The starting design is a 126-residue nanobody that sits against a largely helical surface of Glr3844, a protein from Gloeobacter.

Target: MPGVGGGARIEKNDYPGAAMLDAKDWLKIGAAKFKSADYEGAIKDYNQALLLDPQSASAHCQRGNAFARLRVAQRALEDYNHAIRLDADSAEAHFNRADMRSRMGSTSGALEDYAWVVRLRPSDACARGKLGNAFYRLGQHQEALESYDEALRLDPAYAEVYSNRGLARHKLGDQVGAAADFAAAARWFAEKGDFALHKQAQGNLDKVLRLVG

Starting nanobody: QVQLQESGGGLVMTGGSLRLSCAVSGRISGLLQFAWFRQAPGKEREFVSGMGWYSGTTYSADSVKDRFTISRDKTKNTVYLQMNSLKPEDTAVYYCAATTLPPRLKDTPASEYEYWGQGTQVTVSS

Co-folded model of the target and the binder:
Amino acid sequence: MPGVGGGARIEKNDYPGAAMLDAKDWLKIGAAKFKSADYEGAIKDYNQALLLDPQSASAHCQRGNAFARLRVAQRALEDYNHAIRLDADSAEAHFNRADMRSRMGSTSGALEDYAWVVRLRPSDACARGKLGNAFYRLGQHQEALESYDEALRLDPAYAEVYSNRGLARHKLGDQVGAAADFAAAARWFAEKGDFALHKQAQGNLDKVLRLVG
Amino acid sequence: QVQLQESGGGLVMTGGSLRLSCAVSGRISGLLQFAWFRQAPGKEREFVSGMGWYSGTTYSADSVKDRFTISRDKTKNTVYLQMNSLKPEDTAVYYCAATTLPPRLKDTPASEYEYWGQGTQVTVSS
């Protein structure tokens, strides 16, 4: 292939024939660097993937994940937005955008993204729990309770959700139910070896038991 | 039970304005998205404008995006459609709709809306 090289911006990073790599090849290389916590190197590979296929929702989502790990929130959000524009049914992009929005105080936007994840992955207990948390922060304690109920149906050992459901039940006036939830949370946190959260759940249990009399 | 009740329709001259209201009774807090649809005689129901209840993010059909504005008042559990610069082709029955599904970047198909009002007639005369 004489005389046809030259202008390609594809970097040779220990790959013979790197000029033959397509966008999917660059995504694989970037993903391996991401797993090794080389987020800056992963971004370089994702940039190559996007140069070759600018319409890759996956490449945008993966680069967004790497920016999120580097705590570059604004760039992560831009990539997630792009990924969702290209593929509105990307549960990963919705989930990660929701987490970023939640950290930035955009609870209403995070709620809508978590609701997308729940629709797209109806058995995802983590997404259900996070949707419940978003409802709880917005003062919608009954909707939070319903989300937590479903999360615990999907994962009966989910200590964080027991603790959060206890809080919602307390807000709704169900102190007996709240006590049961805080006790369950304390038990599961102890089984996981999370003794700081065990102690916190026990403290909440003690407070609610005084209300039950 | 959620119920939607439209009001504010009527007869208006070309170039005029109307404001439609959609009062929500029942538990609104589980509804994530509201929209207005319209149906002219002999035509299929078409999307007009929609919004996310919690975020307030809006999207409107291209044919109305410069003239119609969807909004809400959370304290009154009411969704509005402000219609300006009305044209005869805007004549239709306008429906309020709601769903537990989150909003999309573009219009959501009518089949994804779970709750519908009875409709309110808007007639734009020359």
């Amino acid at each position: 292939m004489p005389g046809v090289g030259g202008g390609a911006r594809i970097e040779k990073n220990d790959y013979p024939g790197a000029a033959m790599l397509d966008a999917k090849d660059w995504l694989k290389i970037g993903a391996a660097k991401f797993k090794s916590a080389d987020y800056e190197g992963a971004i370089k590979d994702y940039n190559q993937a996007l140069l070759l296929d600018p319409q890759s929702a996956s490449a945008h989502c993966q680069r967004g994940n790497a920016f999120a790990r580097l705590r570059v929130a604004q760039r992560a959000l831009e990539d997630y937005n792009h990924a969702i524009r290209l593929d509105a049914d990307s549960a990963e992009a919705h989930f990660n955008r929701a987490d970023m929005r939640s950290r930035m105080g955009s609870t209403s936007g995070a709620l809508e993204d978590y609701a997308w994840v729940v629709r797209l992955r109806p058995s995802d207990a983590c997404a259900r729990g996070k949707l419940g948390n978003a409802f709880y922060r917005l003062g919608q304690h009954q909707e939070a309770l319903e989300s937590y109920d479903e999360a615990l149906r999907l994962d009966p050992a989910y200590a964080e959700v027991y603790s959060n459901r206890g809080l919602a039940r307390h807000k709704l006036g169900d102190q007996v139910g709240a006590a049961a939830d805080f006790a369950a949370a304390a038990r599961w946190f102890a089984e996981k070896g999370d003794f700081a959260l065990h102690k916190q759940a026990q403290g909440n249990l003690d407070k609610v038991l005084r209300l039950v009399g | 039970q959620v119920q939607l009740q439209e009001s504010g329709g009527g007869l208006v001259m070309t170039g005029g304005s109307l404001r439609l209201s959609c009062a929500v009774s029942g538990r609104i807090s589980g509804l994530l998205q509201f929209a207005w649809f319209r149906q002219a005689p002999g035509k299929e129901r078409e999307f007009v404008s929609g919004m996310g209840w919690y975020s307030g993010t809006t999207y409107s059909a291209d044919s109305v995006k410069d003239r119609f504005t969807i909004s809400r008042d959370k304290t009154k559990n009411t969704v509005y459609l402000q219609m300006n610069s009305l044209k005869p082709e805007d004549t239709a029955v306008y429906y309020c709709a709601a769903t537990t599904l989150p909003p999309r970047l573009k219009d959501t198909p009518a089949s994804e809306y779970e709750y519908w009002g009875q409709g309110t007639q808007v007639t734009v005369s020359s």

All three binding loops reach the target. CDR1 meets its acidic E143 and E146, CDR2 covers a hydrophobic patch around L111, F135 and L138, and CDR3 lies across A115, W116 and R119. Numbering runs sequentially along each chain, without an antibody scheme.

All structures and binding outcomes here are computed, not measured. Each trial alters the best design so far, called the template.

## Trial 1: Y54F/R104D

The nanobody's Y54 covers the hydrophobic patch, while R104 leans on target W116, near the positive R119. What is the net effect of Y54F/R104D on binding?

Prediction: A large net loss.

F54 loses target L111, and D104 only grazes W116. Poorer packing may outweigh any relief of charge repulsion.

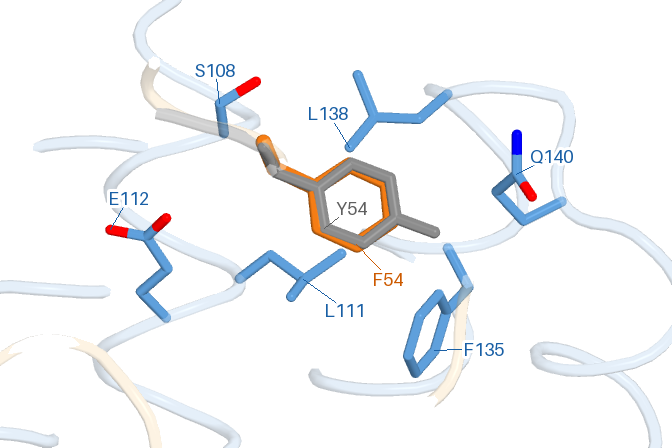
Y54F near target L111, F135 and L138, with the old side chain gray, the new one orange and target residues blue. Each close-up shows one of several predicted models, with close polar atoms joined by dashes; the description keeps to bonds found in a majority of the models.

## Trial 2: R27L/R104Y

R27 forms salt bridges with target E143 and E146, and R104 rests on target W116. Is R27L/R104Y a poorer binder than the template?

Prediction: Yes, far poorer.

Y104 keeps W116 and hydrogen-bonds to target D89, but L27 finds no lasting contact. Losing the salt bridges is a likely cost.

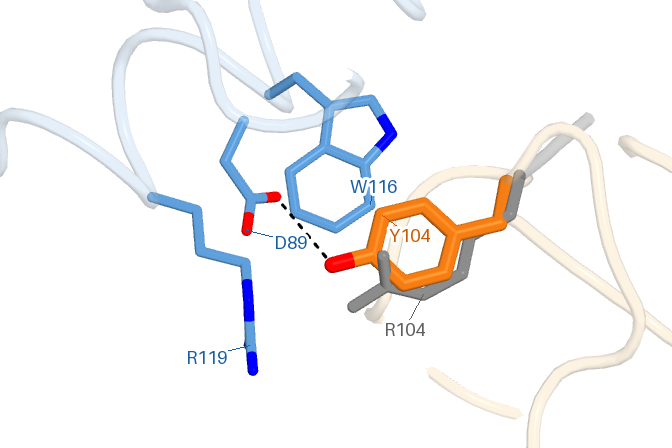
R104Y with target D89, W116 and R119.

## Trial 3: R27E/P102G

R27 pairs with the acidic patch, and P102 nestles against target E112, A115 and W116. Is R27E/P102G better, worse or the same for binding?

Prediction: Much worse.

E27 disengages, and G102 trades its packing for a backbone hydrogen bond to W116. Charge repulsion and a floppier loop could both contribute.

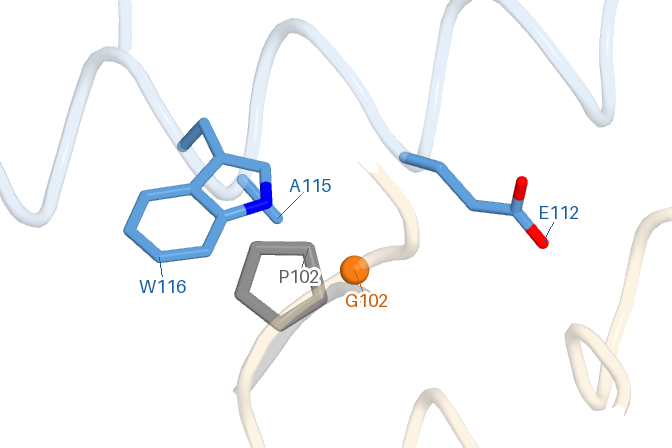
P102G with target E112, A115 and W116.

## Trial 4: L32K/S55I

L32 touches target L111, and S55 hydrogen-bonds to target E112. Does L32K/S55I tighten or loosen the modelled complex?

Prediction: It loosens it greatly.

The nanobody can no longer be placed reliably. A charge beside a hydrophobic patch and a missing hydroxyl are both plausible causes.

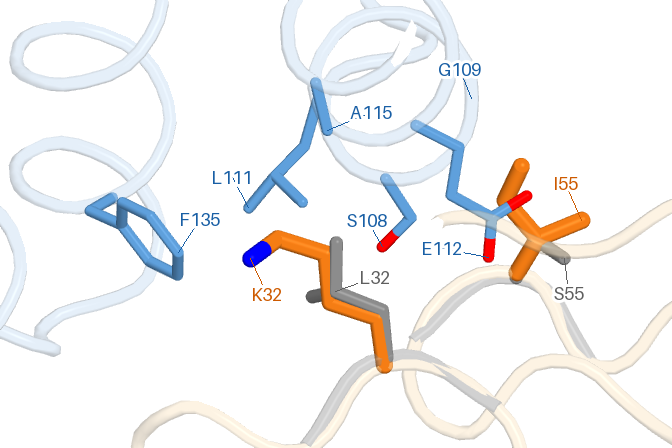
S55I and L32K overlaid on the template's pose, near target S108, L111 and E112.

## Trial 5: Y54H/R104V

Y54 lies on the target's hydrophobic patch, and R104 on its W116. Is Y54H/R104V likely to harm binding?

Prediction: Yes, severely.

No dependable pose emerges. Both replacements are smaller, so they may cover those surfaces poorly.

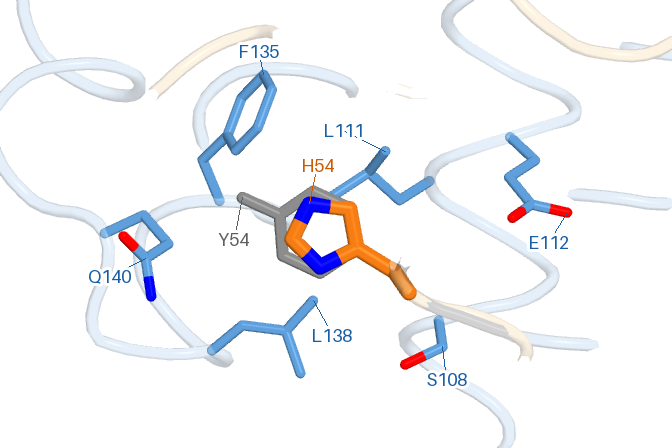
Y54H overlaid on the template's pose, near target L111, F135 and L138.

## Trial 6: R27T/G30H

R27 bridges to target E143 and E146, while G30 just brushes E143. What does R27T/G30H do to binding overall?

Prediction: A net loss.

T27 has no stable partner. H30 hydrogen-bonds to E146, which probably cannot replace the salt bridges.

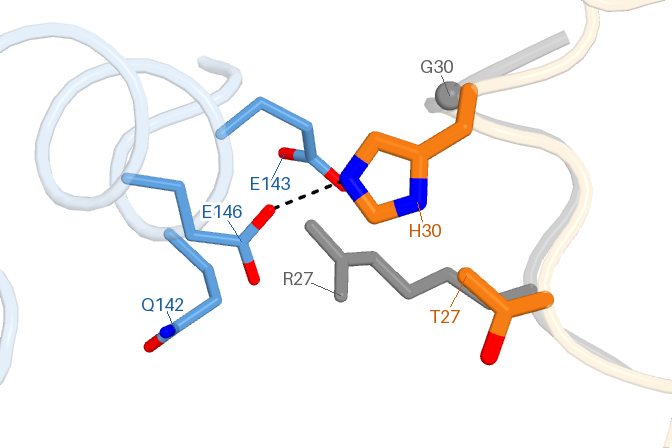
R27T and G30H with target Q142, E143 and E146.

## Trial 7: R27Y/R104Q

The template still has R27 at the target's glutamates and R104 on its W116. Does R27Y/R104Q make a poorer binder?

Prediction: Yes, much poorer.

Y27 hydrogen-bonds to target E146 and Q104 retains W116, but packing thins elsewhere. Every variant lacking R27 has fared worse, suggesting its charge matters, although each carries another substitution.

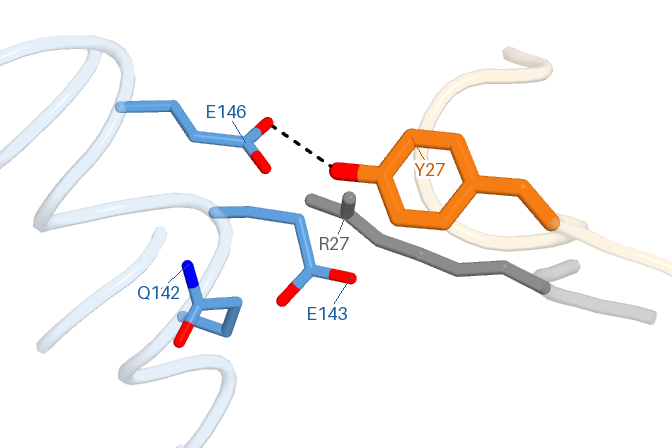
R27Y with target Q142, E143 and E146.

## Trial 8: S55T/D107N

S55 hydrogen-bonds to target E112 through backbone and side chain, while the nanobody's D107 makes no regular contact. Does S55T/D107N bind better, worse or the same?

Prediction: Better. This becomes the template.

T55 loses the backbone bond, keeps the side-chain one and packs against target S108 and E112. Its extra methyl group may explain the gain, though N107, still out of contact, could help indirectly.

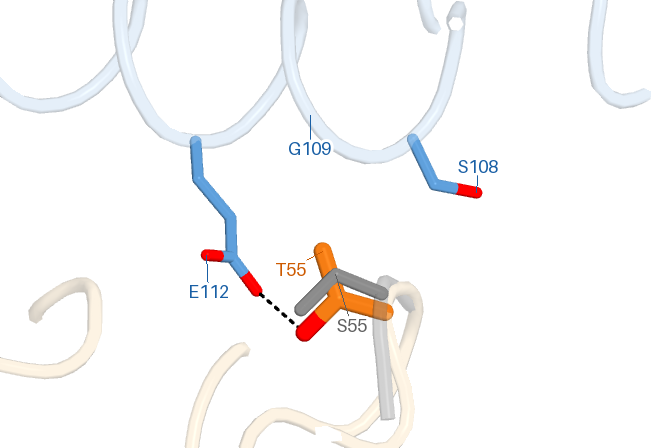
S55T with target S108, G109 and E112.

## Trial 9: S29N/G30R

S29 touches target Q140 and hydrogen-bonds to E143, which G30 skims. Does S29N/G30R tighten or loosen the complex?

Prediction: It tightens it. Both substitutions carry forward.

N29 shifts its hydrogen bond to Q140, and R30 forms a salt bridge with target E146. More positive charge seems to suit this acidic patch.

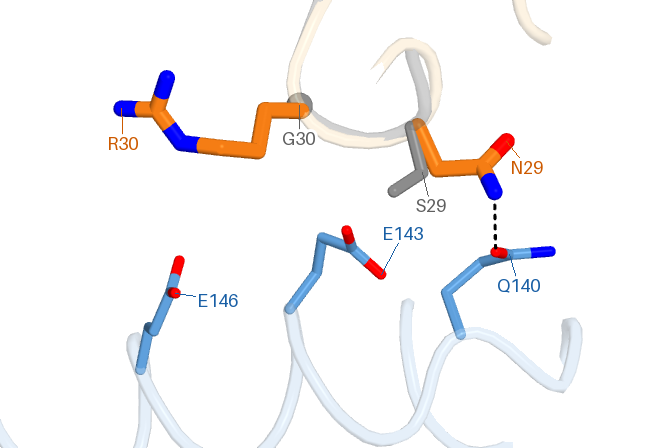
S29N and G30R with target Q140, E143 and E146.

## Trial 10: R30G/N107D

R30 now pairs with target E146, while the nanobody's N107 has no steady partner. Is the reversion R30G/N107D likely to be harmful?

Prediction: Yes, likely harmful.

G30 only brushes target E143, and D107 stays out of contact. The lost salt bridge is the simplest explanation, but both substitutions make the nanobody more negative.

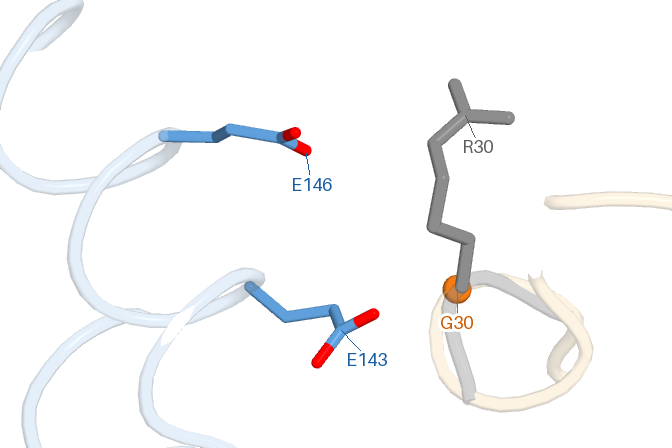
R30G with target E143 and E146.

## Trial 11: L32F

L32 rests against target L111. What is the net effect of L32F?

Prediction: Essentially none, so the template keeps leucine.

F32 also reaches target E112, A115 and F135. However, Y54 loses target Q140, and the nanobody's own E112 loses its salt bridge to target R119. Gains and losses may cancel.

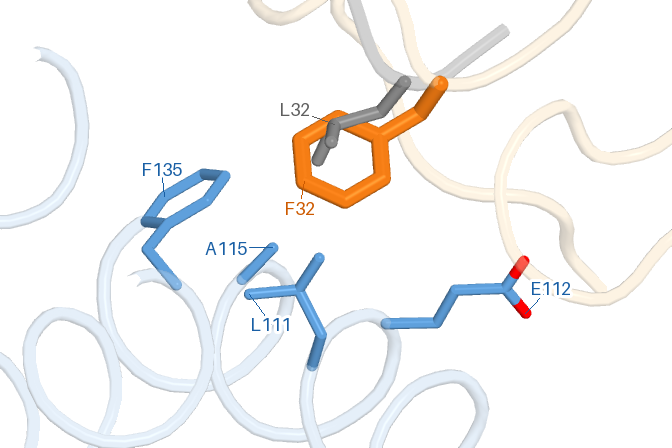
L32F with target L111, E112, A115 and F135.

## Trial 12: P102F

P102 fits against target A115 and W116. Is P102F a poorer binder than the template?

Prediction: Yes, by a wide margin.

Its placement is too uncertain to read contacts. Phenylalanine may be too bulky, or the loop may need proline's rigid backbone.

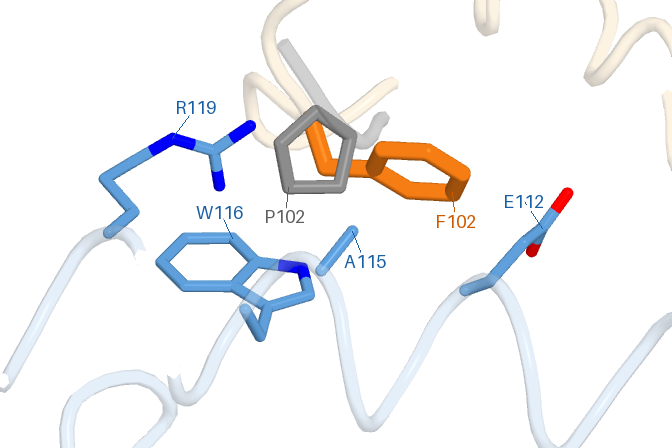
P102F with target A115, W116 and R119.

## Trial 13: L32V/R104V

L32 contacts target L111, and R104 contacts target W116. Is L32V/R104V better, worse or the same?

Prediction: Far worse.

The model finds no convincing arrangement. Valine may be too short to reach the target from one or both positions.

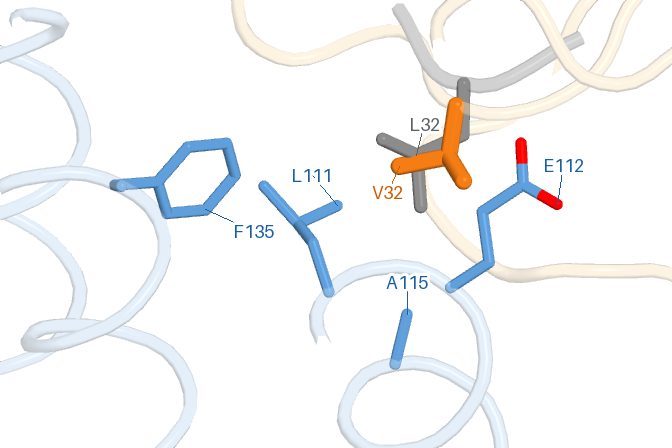
L32V with target L111, A115 and F135.

## Trial 14: Y54K/L101F

Y54 covers the hydrophobic patch, and L101 lies against target R119. Does Y54K/L101F tighten or loosen the complex?

Prediction: It loosens it sharply.

There is no trustworthy pose. Charged lysine seems a poor match for that patch, though F101 may share the blame.

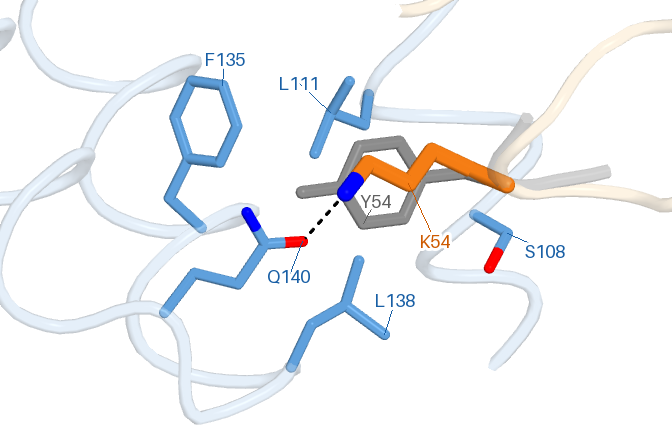
Y54K with target L111, F135 and L138.

## Trial 15: P102V

P102 still sits on target A115 and W116. Is P102V likely to hurt binding?

Prediction: Yes, badly.

The pose is again unresolved. Valine is close to proline in size, so bulk alone is an unlikely explanation. Proline's ring probably holds CDR3 in shape.

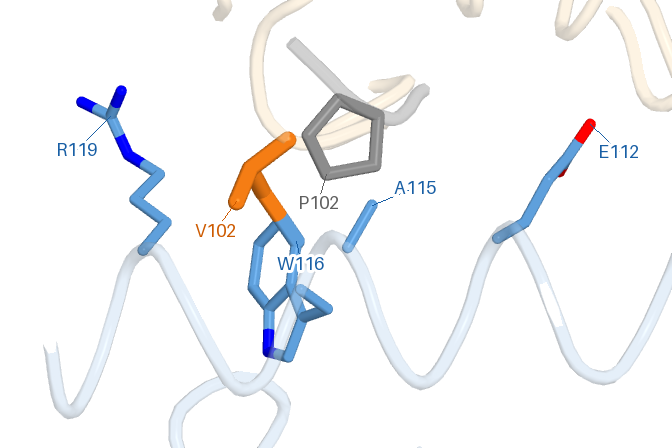
P102V with target A115, W116 and R119.

## Trial 16: N29Q/R30H

N29 hydrogen-bonds to target Q140, and R30 pairs with target E146. How does N29Q/R30H affect binding on balance?

Prediction: A net loss.

Q29 keeps its packing without the hydrogen bond, and the mostly neutral H30 merely grazes target E143. Either lost polar interaction could matter.

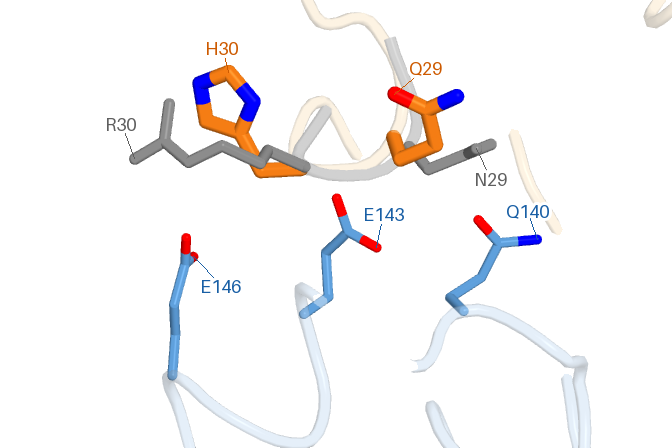
N29Q and R30H with target Q140, E143 and E146.

## Trial 17: P103V

P103 touches target E112, and its backbone hydrogen-bonds to target W116. Is P103V a poorer binder?

Prediction: No, a better one. It becomes the template.

V103 itself hardly meets the target, and L32 loses target L111. But P102 gains a backbone hydrogen bond to target R119, and R104 packs against target A88 and bonds to its backbone. Removing this proline may let its neighbours settle more favorably.

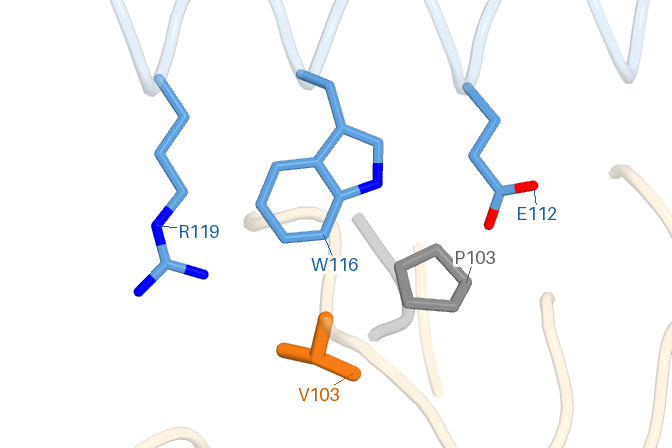
P103V with target E112, W116 and R119.

## Trial 18: Y54T/R104H

Y54 remains on the hydrophobic patch. R104 now contacts target A88, H94 and W116 and forms a salt bridge with D89. Is Y54T/R104H better, worse or the same?

Prediction: Far worse.

T54 touches only target S108. H104 keeps its packing and hydrogen-bonds to D89, but loses the salt bridge and the bonds to A88 and H94. Both sites probably suffer from shorter reach.

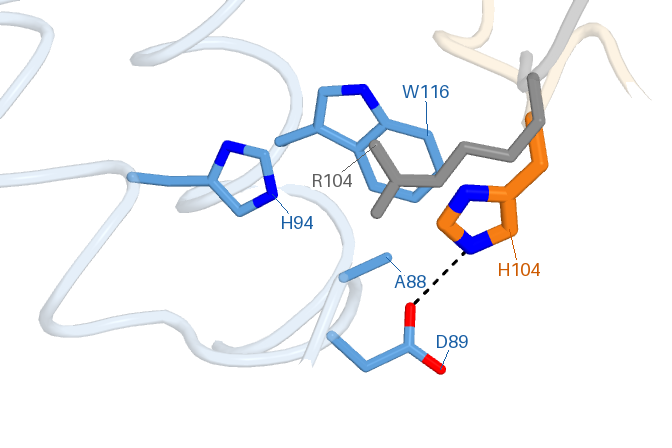
R104H with target A88, D89, H94 and W116.

## What this target wants

The best design carries S29N/G30R/S55T/P103V/D107N and is predicted to bind far better than the start, with a confidently modelled interface.

Final nanobody: QVQLQESGGGLVMTGGSLRLSCAVSGRINRLLQFAWFRQAPGKEREFVSGMGWYTGTTYSADSVKDRFTISRDKTKNTVYLQMNSLKPEDTAVYYCAATTLPVRLKNTPASEYEYWGQGTQVTVSS

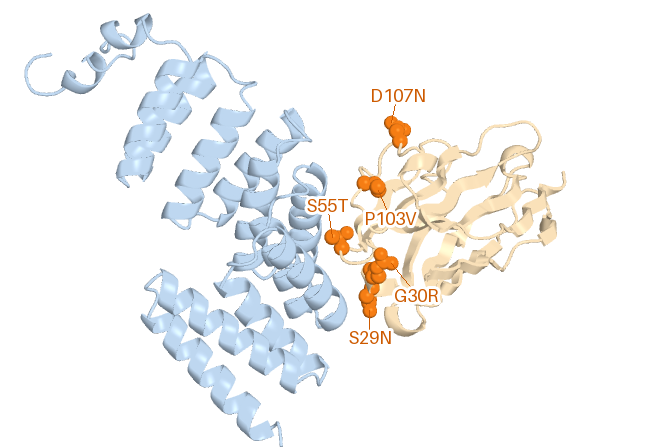
The final complex, with the target pale blue, the nanobody pale orange and substituted side chains as orange spheres.

In CDR1, the predictions favor positive charge facing target E143 and E146, especially R27, with N29 hydrogen-bonding to target Q140. R30 also appears helpful, although it is never tested alone and its salt bridge is not among the final contacts. Position 32 accepts leucine or phenylalanine.

In CDR2, they favor tyrosine at 54 on the hydrophobic patch and threonine at 55 against target S108 and E112. In CDR3, they favor proline at 102, valine over proline at 103, and a long, positive R104 reaching across target W116 to D89. The nanobody's E112 complements target R119.

The clearest thing to avoid is replacing P102. Variants that replace R27, Y54 or R104, or put lysine or valine at 32, are also predicted to bind worse, though that evidence comes entirely from paired substitutions.